Side-chain recognition in an antibody Fv against thioredoxin

The target is thioredoxin from Candidatus Schneideria nysicola: MNNVDNKIIYLNDKNFDKVVLQSDTACLVDFWADWCAPCKQISAILDEICKDFDKNLIIAKLNVSEYTSIANKYNIRSIPTLLLFRNGEVIANKTGSCSKEQLMTFLRTSI

The starting binder is an antibody Fv: VH: QVQLLESGAELARPGASVKLSCKASGYTFTDYDIQWVRQRPGQGLEWIGAIDPGFGTTRYSQKFKGKATLTADTSSSTASMQLSSLASEDSAVYYCARIGYRDDYWGQGTSVTVSS VL: DIQMTQSPSSLSASLGGKVTITCKANQDIRGNVAWYQHKPGKGPRLLIYYASSRQSGISSRFSGSGSGRDYSFSISNLEPEDAATYYCLQMKNIFLTFGGGTKLEIK

The site includes the target's W35, A37, P38 and Q41, a patch from V64 to N72, and loops around R77 and S97. Numbering runs sequentially along each chain, not by an antibody convention. All structures and binding outcomes here are computed, and none is measured. Each candidate is made from, and compared with, the best design so far, called the working design.

1. Heavy-chain Y32F and D52T, with light-chain S53G and M91T, leave the binder about equally potent in prediction. Heavy-chain F32 keeps the tyrosine's packing on target S78, I79, P80 and G96 and adds T95, while light-chain T91 still rests on target W35. Heavy-chain T52 loosens the contact with target P38, and light-chain G53 gives up a faint touch on target T68. Gains and losses may cancel, and the swaps are not kept.

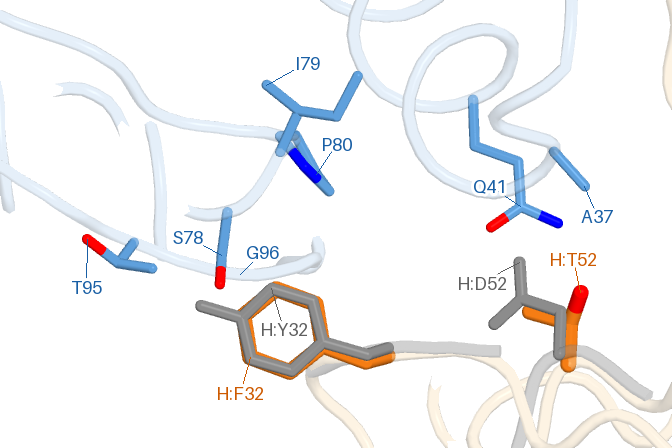
Heavy-chain Y32F and D52T near target A37, Q41, S78 to P80, T95 and G96, with old side chains gray, new ones orange and target residues blue. Dashes in these pictures mark polar contacts in a single prediction; only those that persist from model to model count as bonds in the text.

2. With light-chain N32Y, predicted affinity declines steeply from the working design. The asparagine in CDR-L1 hydrogen-bonds to target S65. The tyrosine instead bonds to target N63 and E66 and lies against S65 and E66, while heavy-chain Y101 loses contact with target T68. The ring may be awkward here, but the contacts alone do not explain so large a fall.

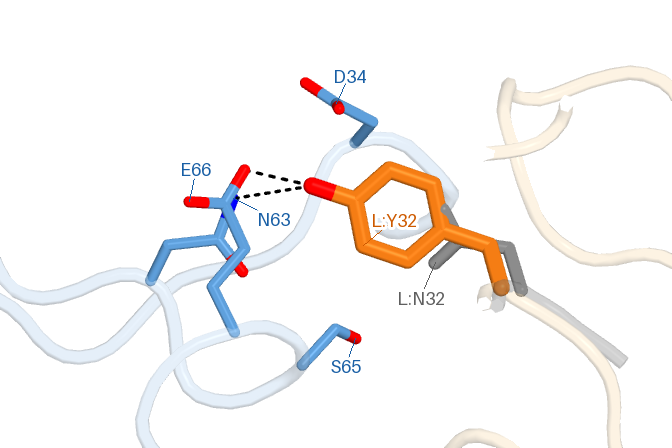
Light-chain N32Y with target D34, N63, S65 and E66.

3. Carrying heavy-chain Y32I, the binder forms a weaker modelled interaction than the working design. The CDR-H1 tyrosine lies across target S78, I79, P80 and G96, whereas isoleucine only grazes that surface, and heavy-chain R98 loses its hydrogen bond to target S78. Since phenylalanine preserves the packing in candidate 1, a flat ring probably suits this surface better than a shorter, branched chain.

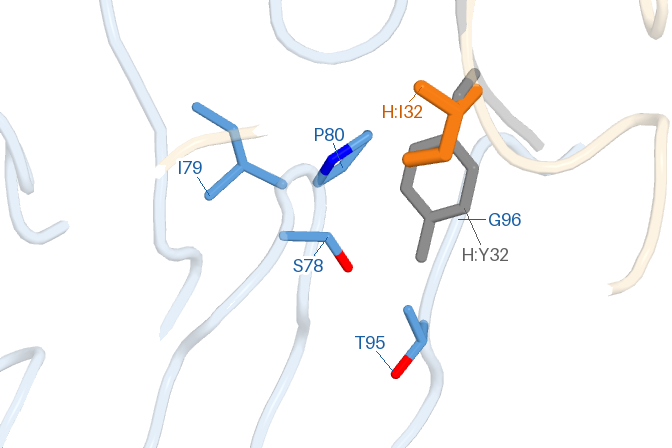
Heavy-chain Y32I with target S78, I79, P80, T95 and G96.

4. Put simply, light-chain N32D is predicted to make the binder stick far less tightly. The model finds no reliable placement, so the new contacts are unknown. Aspartate resembles asparagine in size, but lacks its donor group for target S65 and brings negative charge near target E66. With tyrosine also faring badly, the position seems to prefer a side chain that is both small and neutral.

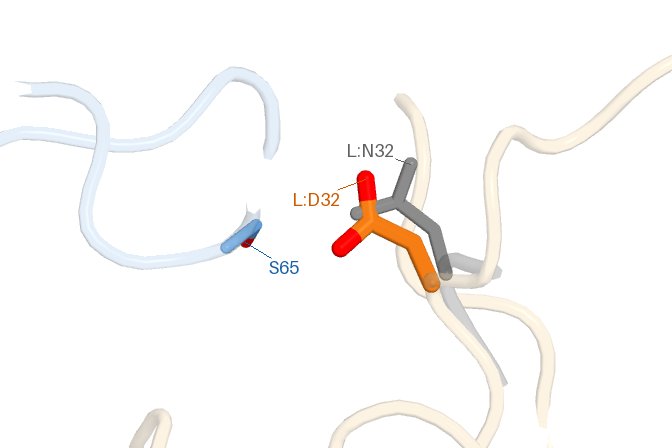
Light-chain N32D, laid onto the earlier design's pose, with target S65.

5. Heavy-chain D31L may render the binder much less potent, according to the model. The CDR-H1 aspartate rests on target G96 and shares a backbone hydrogen bond with S97. Leucine could in principle make that bond too, yet no dependable pose emerges. The old contacts leave the loss unexplained, though a greasy side chain may be ill suited to this polar backbone edge.

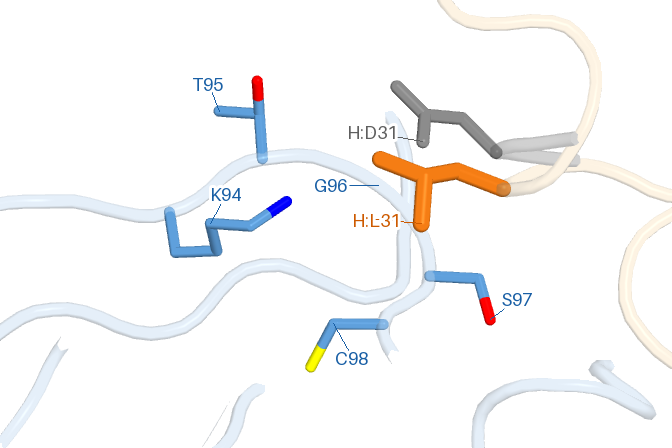
Heavy-chain D31L, laid onto the earlier design's pose, with target K94 to C98.

6. For heavy-chain D31R, R98T and Y101Q with light-chain I94L, computed affinity drops far below the working design. The binding mode becomes uncertain. The swaps reverse the charge beside target G96, shorten the partner of target S78, and remove the CDR-H3 ring that sits among target W35, V64, T68, A71, I76 and R77. Losing that broad contact is plausibly costly, but no single swap can be blamed.

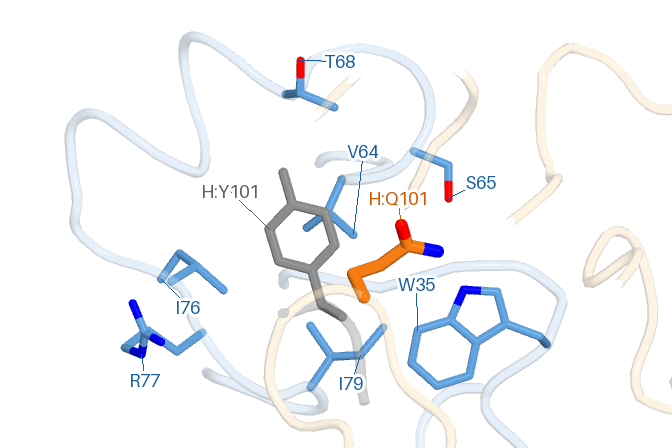
Heavy-chain Y101Q, laid onto the earlier design's pose, with target W35, V64, S65, T68, I76, R77 and I79.

7. Carrying light-chain S53N, the binder is predicted to interact more strongly than the working design. The CDR-L2 serine scarcely reaches target T68, whereas asparagine both hydrogen-bonds to it and packs against it. The longer side chain appears to close a small gap with a group suited to threonine's hydroxyl. This candidate becomes the working design.

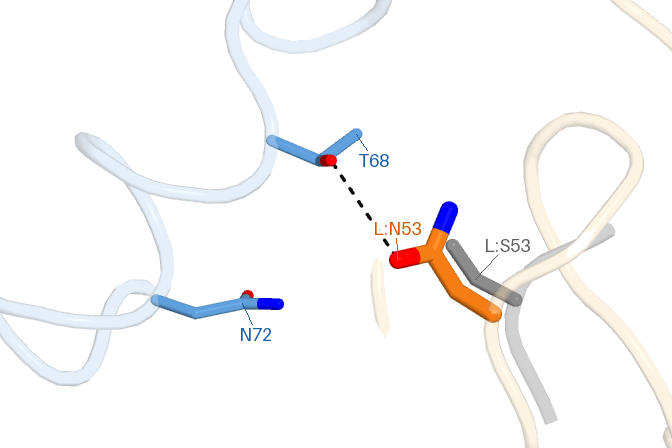
Light-chain S53N with target T68 and N72.

8. Heavy-chain T57H and R59G, with light-chain Y49N and M91V, make the binder stick much less tightly in the model. No pose can be trusted. The two heavy-chain residues originally make only glancing contact, but light-chain Y49, a framework residue, bonds to target N72, and light-chain M91 rests on target W35. Shortening both may withdraw support, although the swaps cannot be separated.

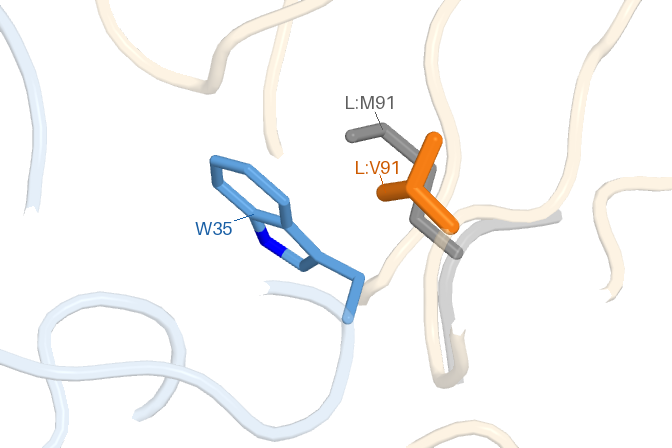
Light-chain M91V, laid onto the earlier design's pose, with target W35.

9. Heavy-chain D52Y is expected to render the binder less potent than the working design. The CDR-H2 aspartate packs on target P38, and the tyrosine extends this to A37 while hydrogen-bonding to Q41 and S97. Elsewhere, light-chain N32 loses its bond to target S65 and light-chain I94 leaves target K40. In this setting, local gains may come at the expense of fit across the interface.

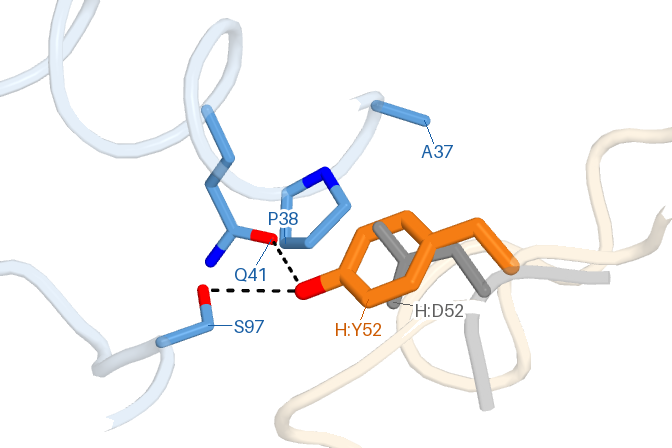
Heavy-chain D52Y with target A37, P38, Q41 and S97.

10. With heavy-chain D52Y, G54R and F55E and light-chain I94L, predicted affinity improves on the working design. Heavy-chain Y52 covers target A37, P38 and Q41 and bonds to Q41 and S97. Heavy-chain R54 reaches target S97 and C98, which glycine does not, and E55 adds a hydrogen bond to the phenylalanine's packing on target Q41. Light-chain L94 holds target W35 and K40 and also meets A37. Since D52Y alone is unfavorable, the gain appears to need one or more of its companions. All four swaps enter the working design.

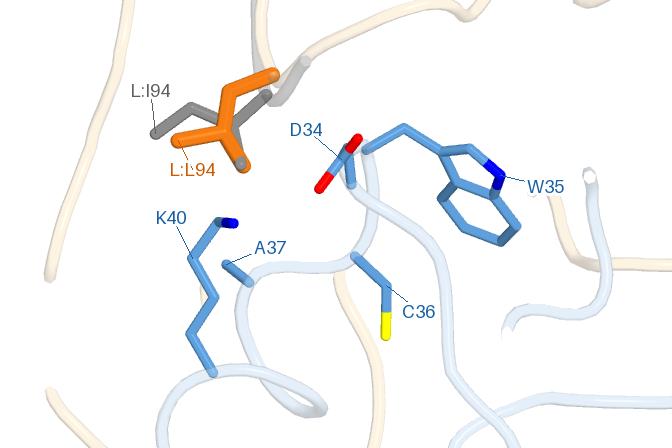
Light-chain I94L with target D34, W35, C36, A37 and K40.

11. Carrying heavy-chain E55L, the binder forms a modelled interaction that roughly matches the working design's. Leucine still packs on target Q41 but cannot hydrogen-bond to it. The glutamate's bond therefore seems to add little, perhaps because water competes for it. E55 stays.

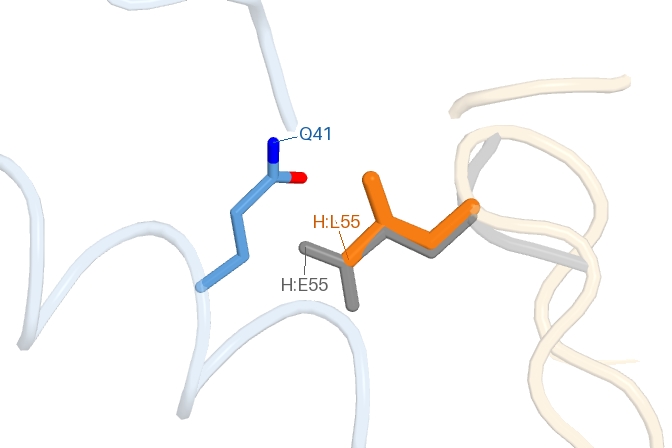
Heavy-chain E55L with target Q41.

12. Heavy-chain Y52L, Y101E and R102S, with light-chain Y50K, are predicted to loosen the binder's hold greatly. Heavy-chain L52 retains only target P38. Heavy-chain E101 abandons target T68, A71, N72 and I76, and S102 keeps a backbone bond to target R77 but no longer packs on it. Light-chain K50 trades a bond to target W35 for one to the V64 backbone. Stripping away three aromatic rings probably costs more than the new polar contacts return, though their shares are unknown.

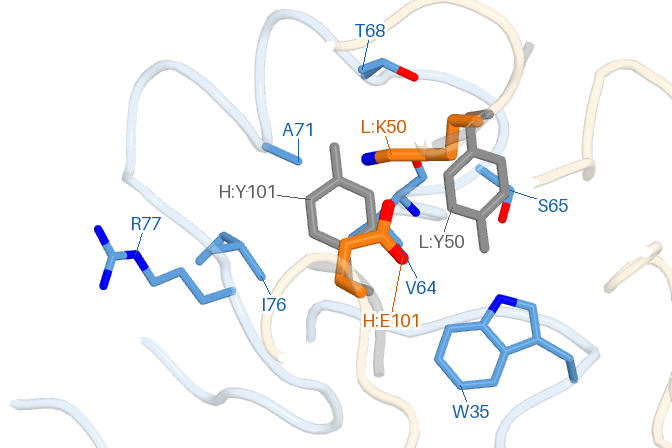
Heavy-chain Y101E and light-chain Y50K with target W35, V64, S65, T68, A71, I76 and R77.

13. Heavy-chain T30W leaves predicted potency about where it is. Threonine and tryptophan alike only brush target S97, so the added bulk finds little to hold. Nearby, heavy-chain Y32 loses contact with target S78 at no evident net cost. The swap is not kept.

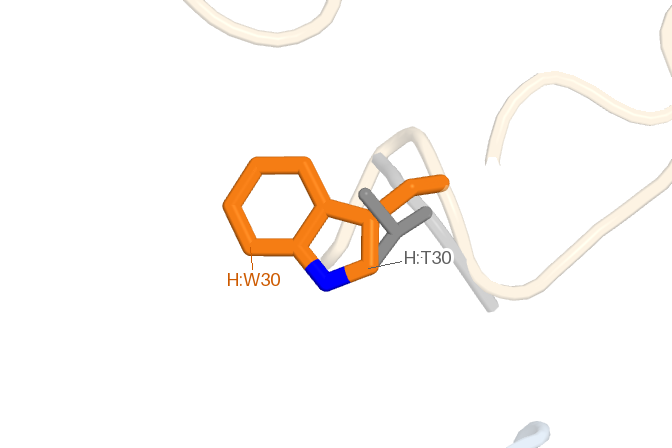
Heavy-chain T30W, with no target residue close enough to be drawn.

14. With heavy-chain Y101F, computed affinity shows no real departure from the working design. Phenylalanine loses the hydrogen bond to target N72 but keeps V64, T68, A71, I76 and R77 and adds I79. Light-chain N53 picks up a bond to target N72. The ring seems to matter more than its hydroxyl, and Y101 stays.

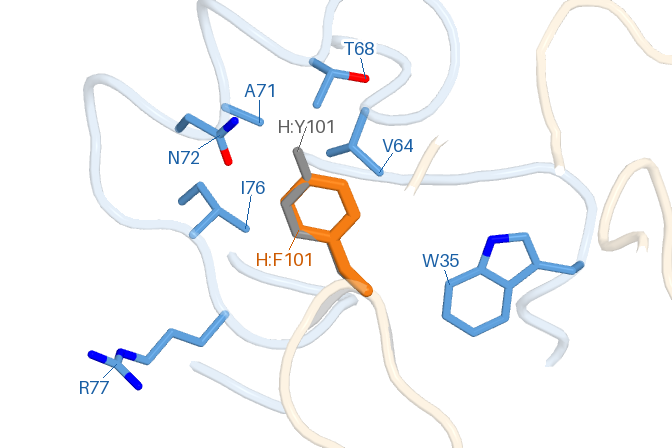
Heavy-chain Y101F with target W35, V64, T68, A71, N72, I76 and R77.

15. With heavy-chain R54G, the binder is predicted to stick about as tightly as before. Restoring glycine removes this position's contacts with target S97 and C98, and heavy-chain E55 loses its bond to target Q41. Despite its contacts, the arginine thus seems unnecessary for the gain in candidate 10. The working design is unchanged.

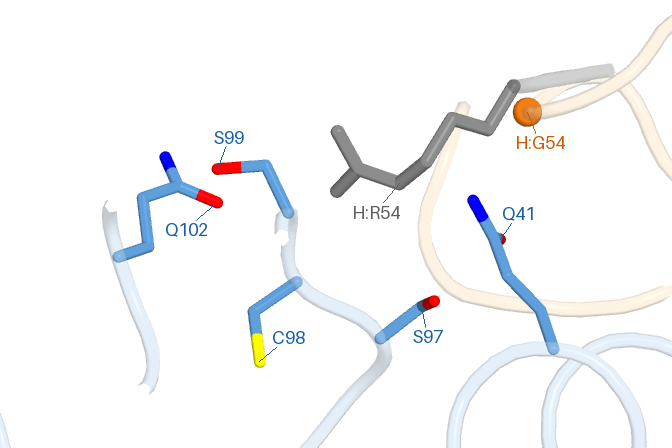
Heavy-chain R54G with target Q41, S97, C98, S99 and Q102.

The best design overall is candidate 10, which carries heavy-chain D52Y, G54R and F55E and light-chain S53N and I94L. Its modelled interface is confident, and it is predicted to bind far better than the starting Fv: VH: QVQLLESGAELARPGASVKLSCKASGYTFTDYDIQWVRQRPGQGLEWIGAIYPREGTTRYSQKFKGKATLTADTSSSTASMQLSSLASEDSAVYYCARIGYRDDYWGQGTSVTVSS VL: DIQMTQSPSSLSASLGGKVTITCKANQDIRGNVAWYQHKPGKGPRLLIYYASNRQSGISSRFSGSGSGRDYSFSISNLEPEDAATYYCLQMKNLFLTFGGGTKLEIK

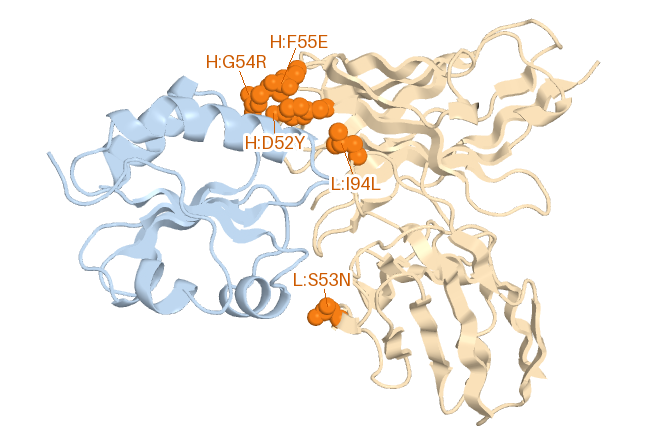
The whole final complex, with the target pale blue, the binder pale orange and side chains that differ from the start as orange spheres.

For this target, the predictions favor aromatic rings at heavy-chain 101, against the patch from target V64 to R77, and at heavy-chain 32, over target S78, I79 and G96. They favor keeping heavy-chain D31 beside target S97, and asparagine at light-chain 32 and 53, although neither asparagine is among the final model's main contacts. Tyrosine at heavy-chain 52 is favored only with accompanying swaps, while heavy-chain 30, 54 and 55 tolerate the alternatives tried.

The final model also sets light-chain Y50, M91 and L94 around target W35, and forms salt bridges from heavy-chain D103 to target R77 and from light-chain R30 to target E66, though no candidate isolates these. The predictions argue against tyrosine or aspartate at light-chain 32, leucine at heavy-chain 31, isoleucine at heavy-chain 32, and stripping several rings at once. Extra hydrogen bonds alone do not assure better predicted binding.